# A nanobody against a ribosomal subunit interface protein

The target was a ribosomal subunit interface protein from Mycoplasmatota, or possibly one domain of it. The site considered here comprised an N-terminal helix, a strand and the loop leading into that strand.

Target sequence: MTSHFETKLAKIMRFDMIDHDNIKAEVVKYEKEDCYTVRLNVSIIKGSVIRSEASAKDVLTAINEVIEKCLDQIRRVKTKHSVKKPNHN

Starting nanobody (VHH): ELQLVESGGGLVQAGGSLTVSCAASGFTFSDYGMGWSRQAPGKERELVAYISTDGDTVYEDTVKGRFTISRDNAKNTLYLQMNSLKPEDTAMYYCARYSFFIGGRNYWGQGTQVTVSG

Predicted complex (target, then binder):
């Protein structure tokens, strides 16, 4: 589990705007629902925390989904911060 | 006890090459993503390169194509091959073990100095 999560983090570690020292994850197993929930918190330098969550019966599936959600949010923040948004001209 | 011991730093002329190494002990090396960070005087520590447990790599933009991170899980050793060195690469280079779970901590070694002249 730890190694699978570390493998997927490479995609997130590429963004230099995140605080690489402040990435936190939680894995919770819900016995009644027979599922895993993965939560991922990624701090932005001079910014807010990006929080992502995903649930699935298979923990690897939940990890993959939370990483993709986090990447989508990071990309949106990067577009907002990378330049004073031009007039699209 | 967890130890990260860097070595291989030194003085090199611009355009030269250098390999730094990190010997790891006190934990299951293959279970953790590892990386190299650097800190120049008066600057904040920055990520240089990261390698996951499965060997996926990430590089800071200014070192891409010049630096190569690798790991040898059998020897518990992390490497950074640095080619085409520039004066702006001058920094203390730290080996890092990453932990991203709640309650976990990132760890750094004492560092090895790389100085690029010219």
């Amino acid at each position: 589990m730890t190694s699978h999560f570390e493998t997927k983090l490479a995609k997130i570690m590429r963004f230099d705007m995140i605080d690489h020292d402040n990435i936190k994850a939680e894995v919770v197993k819900y016995e009644k629902e027979d599922c895993y929930t993965v939560r991922l918190n990624v701090s932005i330098i001079k910014g807010s925390v990006i929080r992502s969550e995903a649930s699935a019966k298979d923990v690897l599936t939940a990890i993959n989904e939370v990483i993709e959600k986090c990447l989508d949010q990071i990309r949106r923040v990067k577009t907002k911060h990378s330049v004073k948004k031009p007039n699209h001209n | 006890e967890l130890q990260l011991v860097e070595s291989g730093g030194g003085l090199v002329q611009a355009g030269g090459s250098l390999t730094v190494s990190c010997a790891a002990s006190g934990f299951t090396f293959s279970d953790y993503g590892m990386g190299w960070s650097r800190q120049a005087p008066g600057k904040e520590r920055e990520l240089v390169a990261y390698i996951s447990t499965d060997g996926d790599t990430v590089y800071e933009d200014t070192v891409k194509g010049r630096f190569t991170i690798s790991r040898d899980n059998a020897k518990n050793t992390l490497y950074l091959q640095m080619n085409s060195l520039k004066p702006e690469d001058t920094a203390m280079y730290y080996c890092a073990r990453y932990s991203f779970f709640i309650g976990g901590r990132n760890y750094w070694g004492q560092g090895t100095q790389v100085t690029v002249s010219g």

All structures and effects described here were computed, and none was measured in an experiment. Numbering runs sequentially along each chain, without an antibody scheme. Each step altered the working design, meaning the best binder so far.

Step 1. D31S+S52A+T53S+V58A shortened side chains in the binding loops CDR1 and CDR2. The starting nanobody could not be placed reliably on the target, so the old residues had no known partners. The substitutions were predicted to impair binding, and placement remained uncertain.

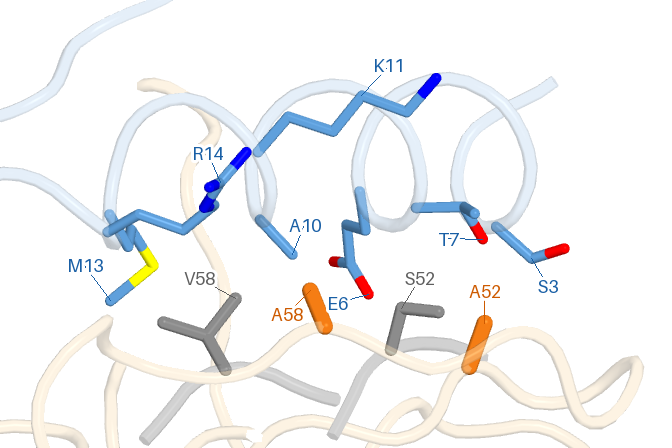
V58A and S52A near target Glu6, Ala10 and Arg14, with old side chains gray, new ones orange and target residues blue. These views use one predicted model apiece and draw its polar contacts as dashes; only those that persist from model to model count as bonds in the text.

Step 2. S52H+Y98R+F100I+F101W enlarged a CDR2 serine and replaced three CDR3 aromatics, all without assigned contacts. The set was predicted to destabilize the complex, and no dependable structure showed why.

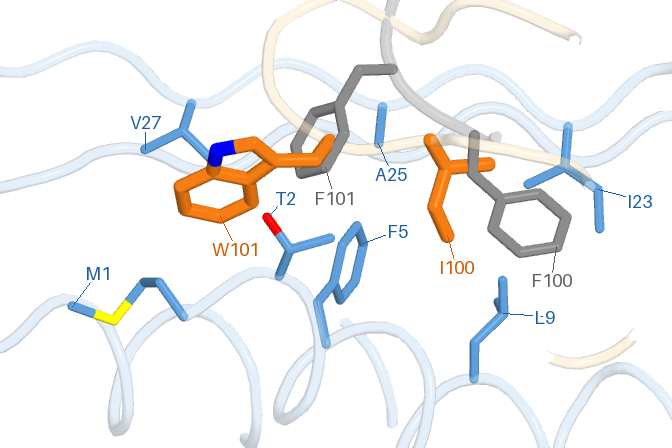
F100I and F101W beside target Phe5, Leu9, Ile23 and Val27.

Step 3. V58P exchanged a CDR2 valine of unknown role for proline, which restricts the backbone. Binding was predicted to be impaired, with the binder's orientation still unresolved.

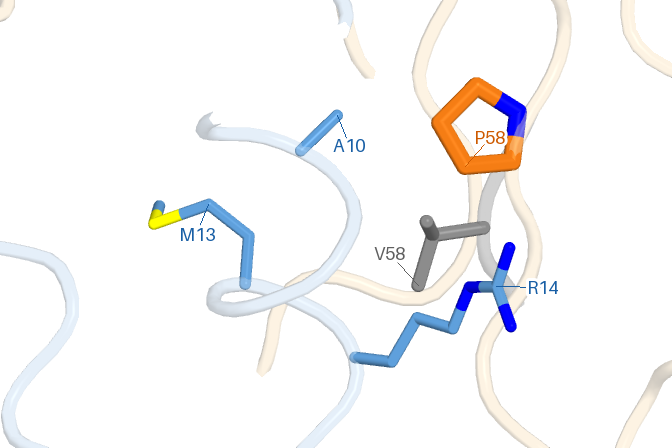
V58P with target Ala10, Met13 and Arg14.

Step 4. V58I+Y98R+F101L lengthened that valine and removed two CDR3 rings whose partners were undefined. The prediction was a less stable complex, with no trustworthy contacts to interpret.

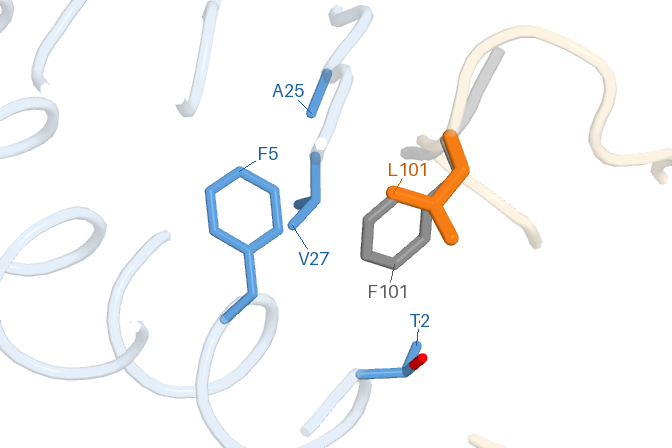
F101L near target Thr2, Phe5, Ala25 and Val27.

Step 5. Y50R+S99N+F100Y introduced a charge, an amide and a hydroxyl at positions with no established contacts. Together they were predicted to impair binding, and no clear binding mode emerged.

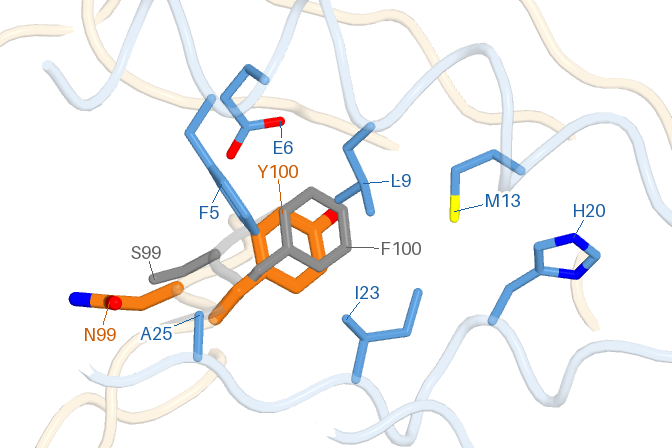
F100Y and S99N near target Phe5, Leu9, Met13 and Ile23.

Step 6. S52D+F100L+F101Y put an acid in CDR2 and replaced both CDR3 phenylalanines, again without known partners. This combination was predicted to destabilize the complex. Its geometry was uncertain, and the starting sequence remained the working design.

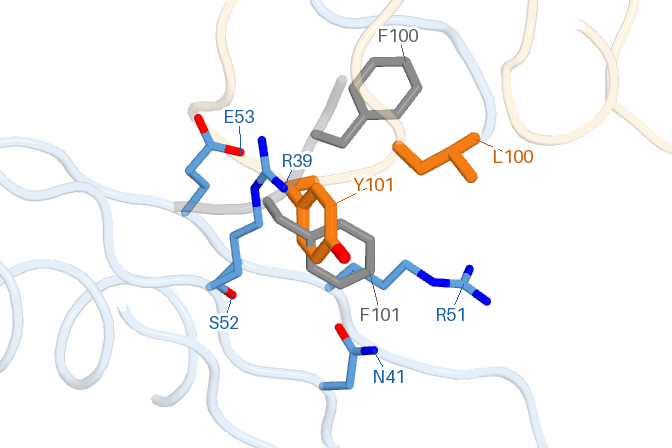
F100L and F101Y near target Arg39, Asn41 and Arg51, with the old binder laid onto the new pose.

Step 7. G33A+T53S+F100W added a methyl group in CDR1, removed one in CDR2 and enlarged a CDR3 ring, at positions whose contacts were still unknown. The substitutions were predicted to improve binding greatly and were carried forward.

The binder now had a defined position. Its Ala33 rested against target Glu6, to which binder Ser53 hydrogen-bonded through both backbone and side chain. Binder Trp100 lay against target Phe5, Leu9, Met13 and Ile23, and its backbone paired with that of target Ala25. The indole probably suited this hydrophobic patch between helix and strand, while the small residues accommodated the glutamate. No substitution could be credited alone.

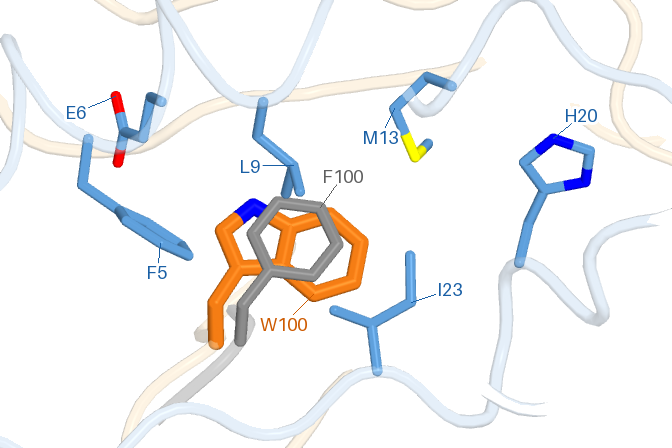
F100W among target Phe5, Leu9, Met13 and Ile23.

Step 8. V58W replaced a valine that lay against target Ala10 and Arg14. It was predicted to destabilize the complex severely. The binder lost its defined placement, suggesting that an indole was too bulky for this spot on the helix.

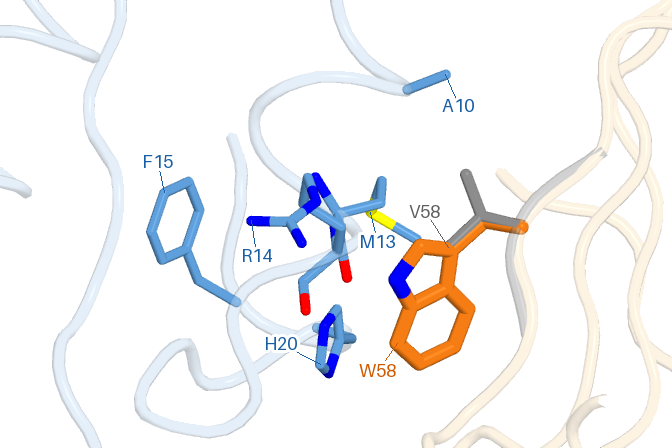
V58W laid onto the earlier design's pose, near target Ala10, Met13 and Arg14.

Step 9. M34L+D54S+W100F+I102E altered all three loops. Binder Met34 had no persistent contact, Asp54 grazed target Ser3, and Trp100 covered the hydrophobic patch. Binder Ile102 touched target Glu26 and paired with the backbone of target Ala25. Predicted to stabilize the complex, the variant became the working design.

Binder Ser54 hydrogen-bonded to target Ser3. Binder Phe100 kept its backbone bond and most of the patch, touching target Glu6 but no longer Met13. Binder Glu102 also kept its backbone bond, although its charge lay near the like charge of target Glu26. The new serine bond may have helped offset that repulsion.

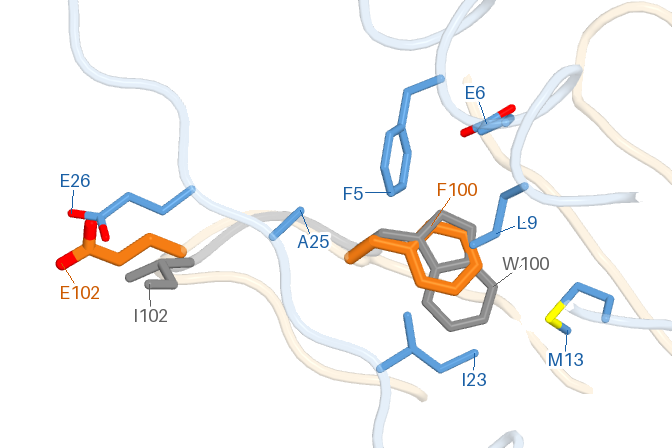
W100F and I102E with target Phe5, Leu9, Ala25 and Glu26.

Step 10. A33G+S53I+D56T+E102P changed four hydrogen-bonding residues. Binder Ala33 and Ser53 had engaged target Glu6, Asp56 had engaged target Thr7, and Glu102 the backbone of target Ala25. Binding was predicted to be greatly impaired.

The binder's Gly33, Thr56 and Pro102 made only glancing contacts. Its Ile53 packed against target Glu6 and kept the backbone bond but lacked a bonding hydroxyl, while its Ser52 and Ser54 lost their contacts. Proline has no amide hydrogen, which probably explained the broken pairing with the strand.

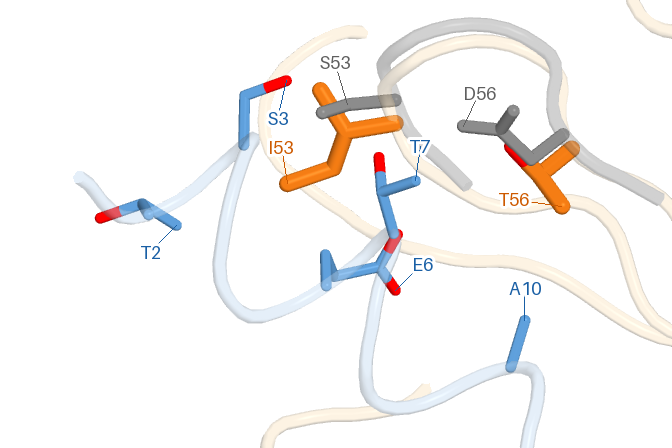
S53I and D56T near target Ser3, Glu6 and Thr7.

Step 11. Y32N+F100M+N106R replaced a tyrosine that brushed target Glu6, the ring on the hydrophobic patch, and an asparagine bonded to the backbone of target Asp21. A large destabilization was predicted, and the binder could no longer be positioned reliably. Loss of the flat ring or the short amide may have contributed.

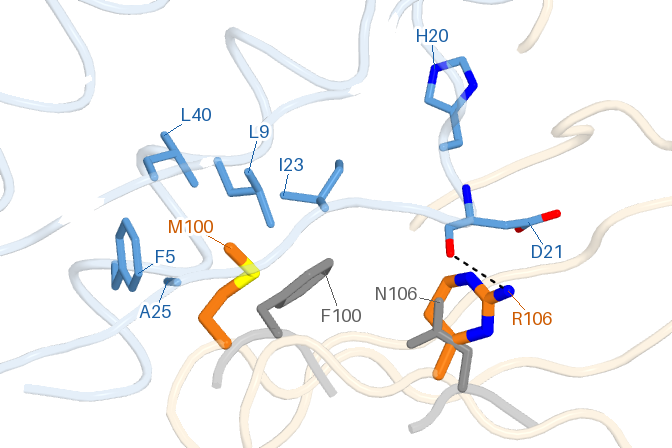
F100M and N106R near target Phe5, Leu9, Asp21 and Ile23.

Step 12. S52H+S53T+F100W enlarged both serines that contacted target Glu6, along with the ring on the patch. The set was predicted to impair binding sharply and left no credible placement. Since tryptophan had fitted in step 7, crowding around the glutamate was the likelier cause.

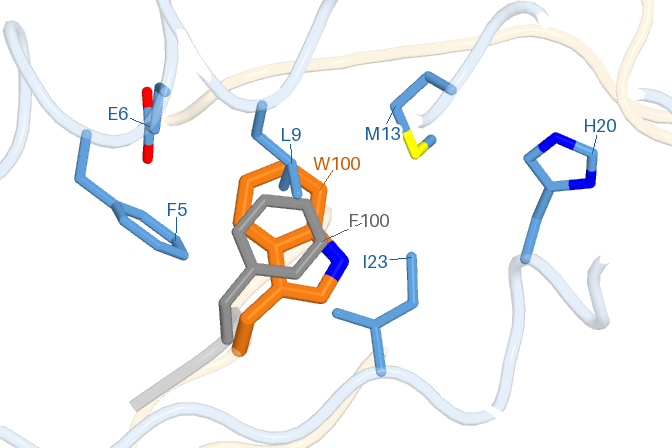
F100W beside target Phe5, Glu6, Leu9 and Met13.

Step 13. D56T replaced an aspartate that packed against target Thr7 and hydrogen-bonded to it. The substitution was predicted to improve binding and was kept.

Binder Thr56 retained only the packing, while binder Ser54 switched its hydrogen bond from target Ser3 to Thr7. A neutral side chain may have been less costly to withdraw from water than a carboxylate. The same substitution had been part of step 10, where its companions apparently masked any benefit.

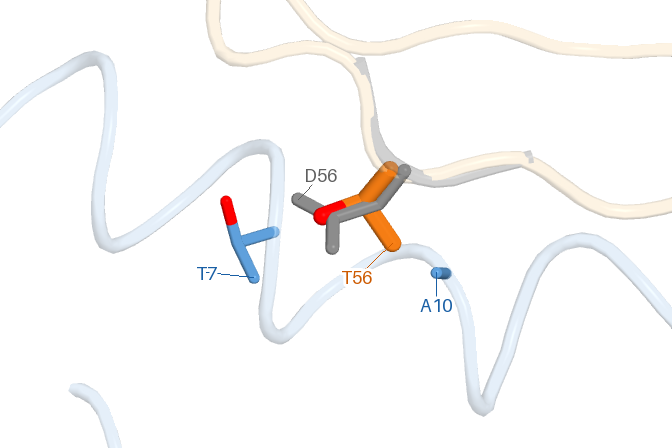
D56T beside target Thr7 and Ala10.

Step 14. Y50E replaced a tyrosine that covered target Ala10 and Met13 and hydrogen-bonded to the backbone of target Glu6. The complex was predicted to be strongly destabilized, and its geometry became uncertain. Glutamate probably lacked the reach and nonpolar surface that this part of the helix favored.

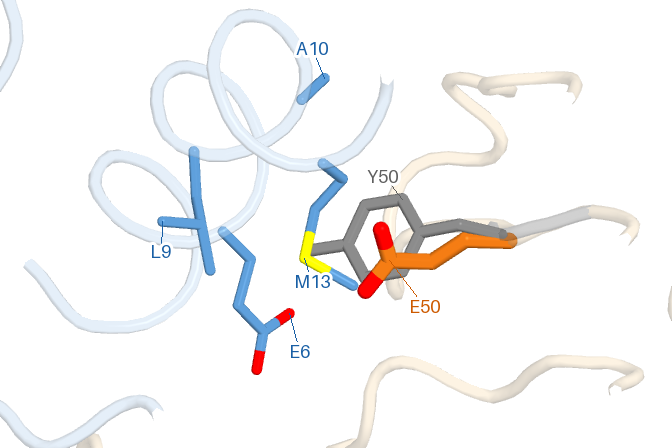
Y50E laid onto the earlier design's pose, near target Glu6, Ala10 and Met13.

Step 15. S52K put a long, positive side chain in place of a serine nestled against target Glu6. It was predicted to impair binding greatly. No reliable arrangement remained, suggesting that close fit mattered more here than the chance of a salt bridge.

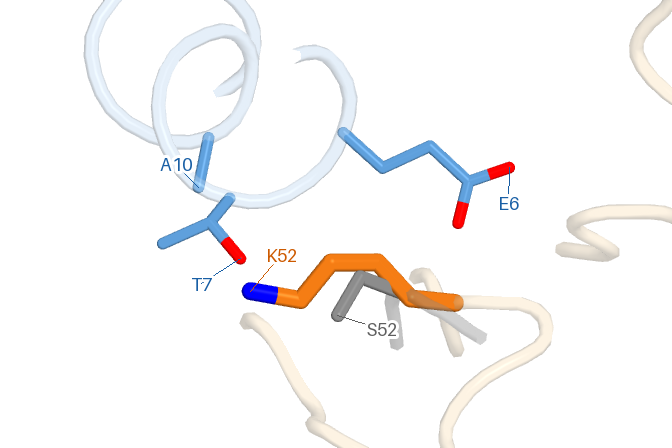
S52K with target Glu6, Thr7 and Ala10.

Step 16. V58P+S99G+F100W changed the valine on target Ala10 and Arg14, a serine with no lasting contact, and the phenylalanine on the patch. The combination was predicted to stabilize the complex and became the working design.

Binder Pro58 lay against target Thr7 and Ala10, with its backbone hydrogen-bonded to target Arg14. Binder Trp100 and Tyr59 reached target Met13, and binder Tyr50 gained a bond to the backbone of target Ala10. Binder Ser54 returned from target Thr7 to Ser3, while binder Thr56 and Phe101 lost their packing against target Thr7 and Met1, respectively. Fuller coverage of the helix probably outweighed these losses. V58P alone had fared worse in step 3, so any benefit from it seemed to depend on context.

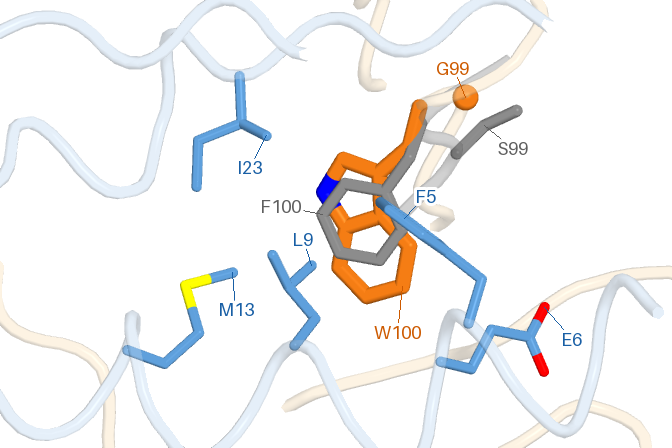
F100W and S99G with target Phe5, Leu9, Met13 and Ile23.

Step 17. Y50L+S52N+G104A+N106T replaced the tyrosine on the helix, the serine against target Glu6, a glycine skimming target Asp21, Ile23 and Lys24, and the asparagine bonded to target Asp21. Binding was predicted to be severely impaired.

Binder Leu50 made only faint contact, and Ala104 had no steady partner. Binder Asn52 and Thr106 bonded to the backbones of target Ser3 and His20, respectively, but binder Ser53 lost its side-chain bond to target Glu6. Other contacts shifted too, and the gains apparently did not make up for the lost grip on the helix.

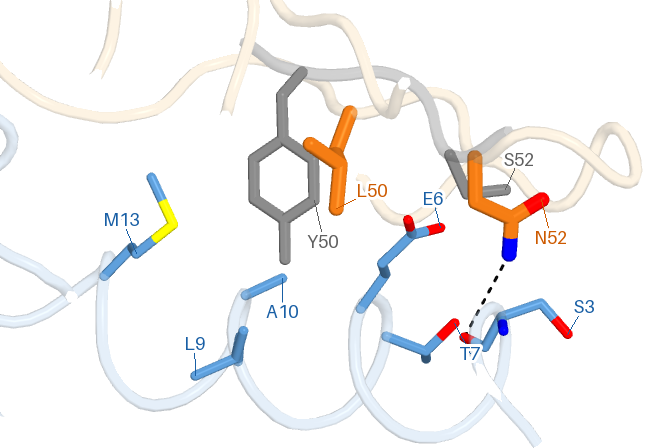
Y50L and S52N near target Ser3, Glu6, Ala10 and Met13.

The best design overall came from step 16 and carried G33A+M34L+T53S+D54S+D56T+V58P+S99G+F100W+I102E. It was predicted to bind far better than the starting nanobody, through a confidently modelled interface.

Final sequence: ELQLVESGGGLVQAGGSLTVSCAASGFTFSDYALGWSRQAPGKERELVAYISSSGTTPYEDTVKGRFTISRDNAKNTLYLQMNSLKPEDTAMYYCARYGWFEGGRNYWGQGTQVTVSG

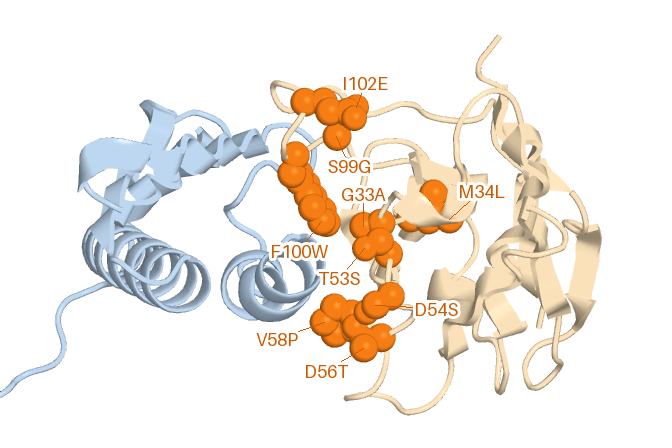
The whole final complex, with the target pale blue, the binder pale orange and side chains that differ from the start as orange spheres.

The predictions favored an aromatic residue at binder position 100, on the hydrophobic patch between helix and strand, with its backbone paired to target Ala25. Phenylalanine served, and tryptophan also reached target Met13. Binder Phe101 extended this cover to target Thr2 and Val27, while binder Leu47, Asn106 and Trp108 met the target loop at His20 and Asp21.

Along the helix, the predictions favored small binder residues around target Glu6, namely Ala33, Ser52 and Ser53, with neutral Ser54 and Thr56 nearby. They also favored a tyrosine at position 50 that could both pack and hydrogen-bond, and a compact residue at 58 beside binder Tyr59. They argued against lysine at 52, tryptophan at 58 and glutamate at 50. On the weaker evidence of combined substitutions, they also disfavored enlarging Ser53, removing the ring at 100, replacing Asn106 or placing proline at 102.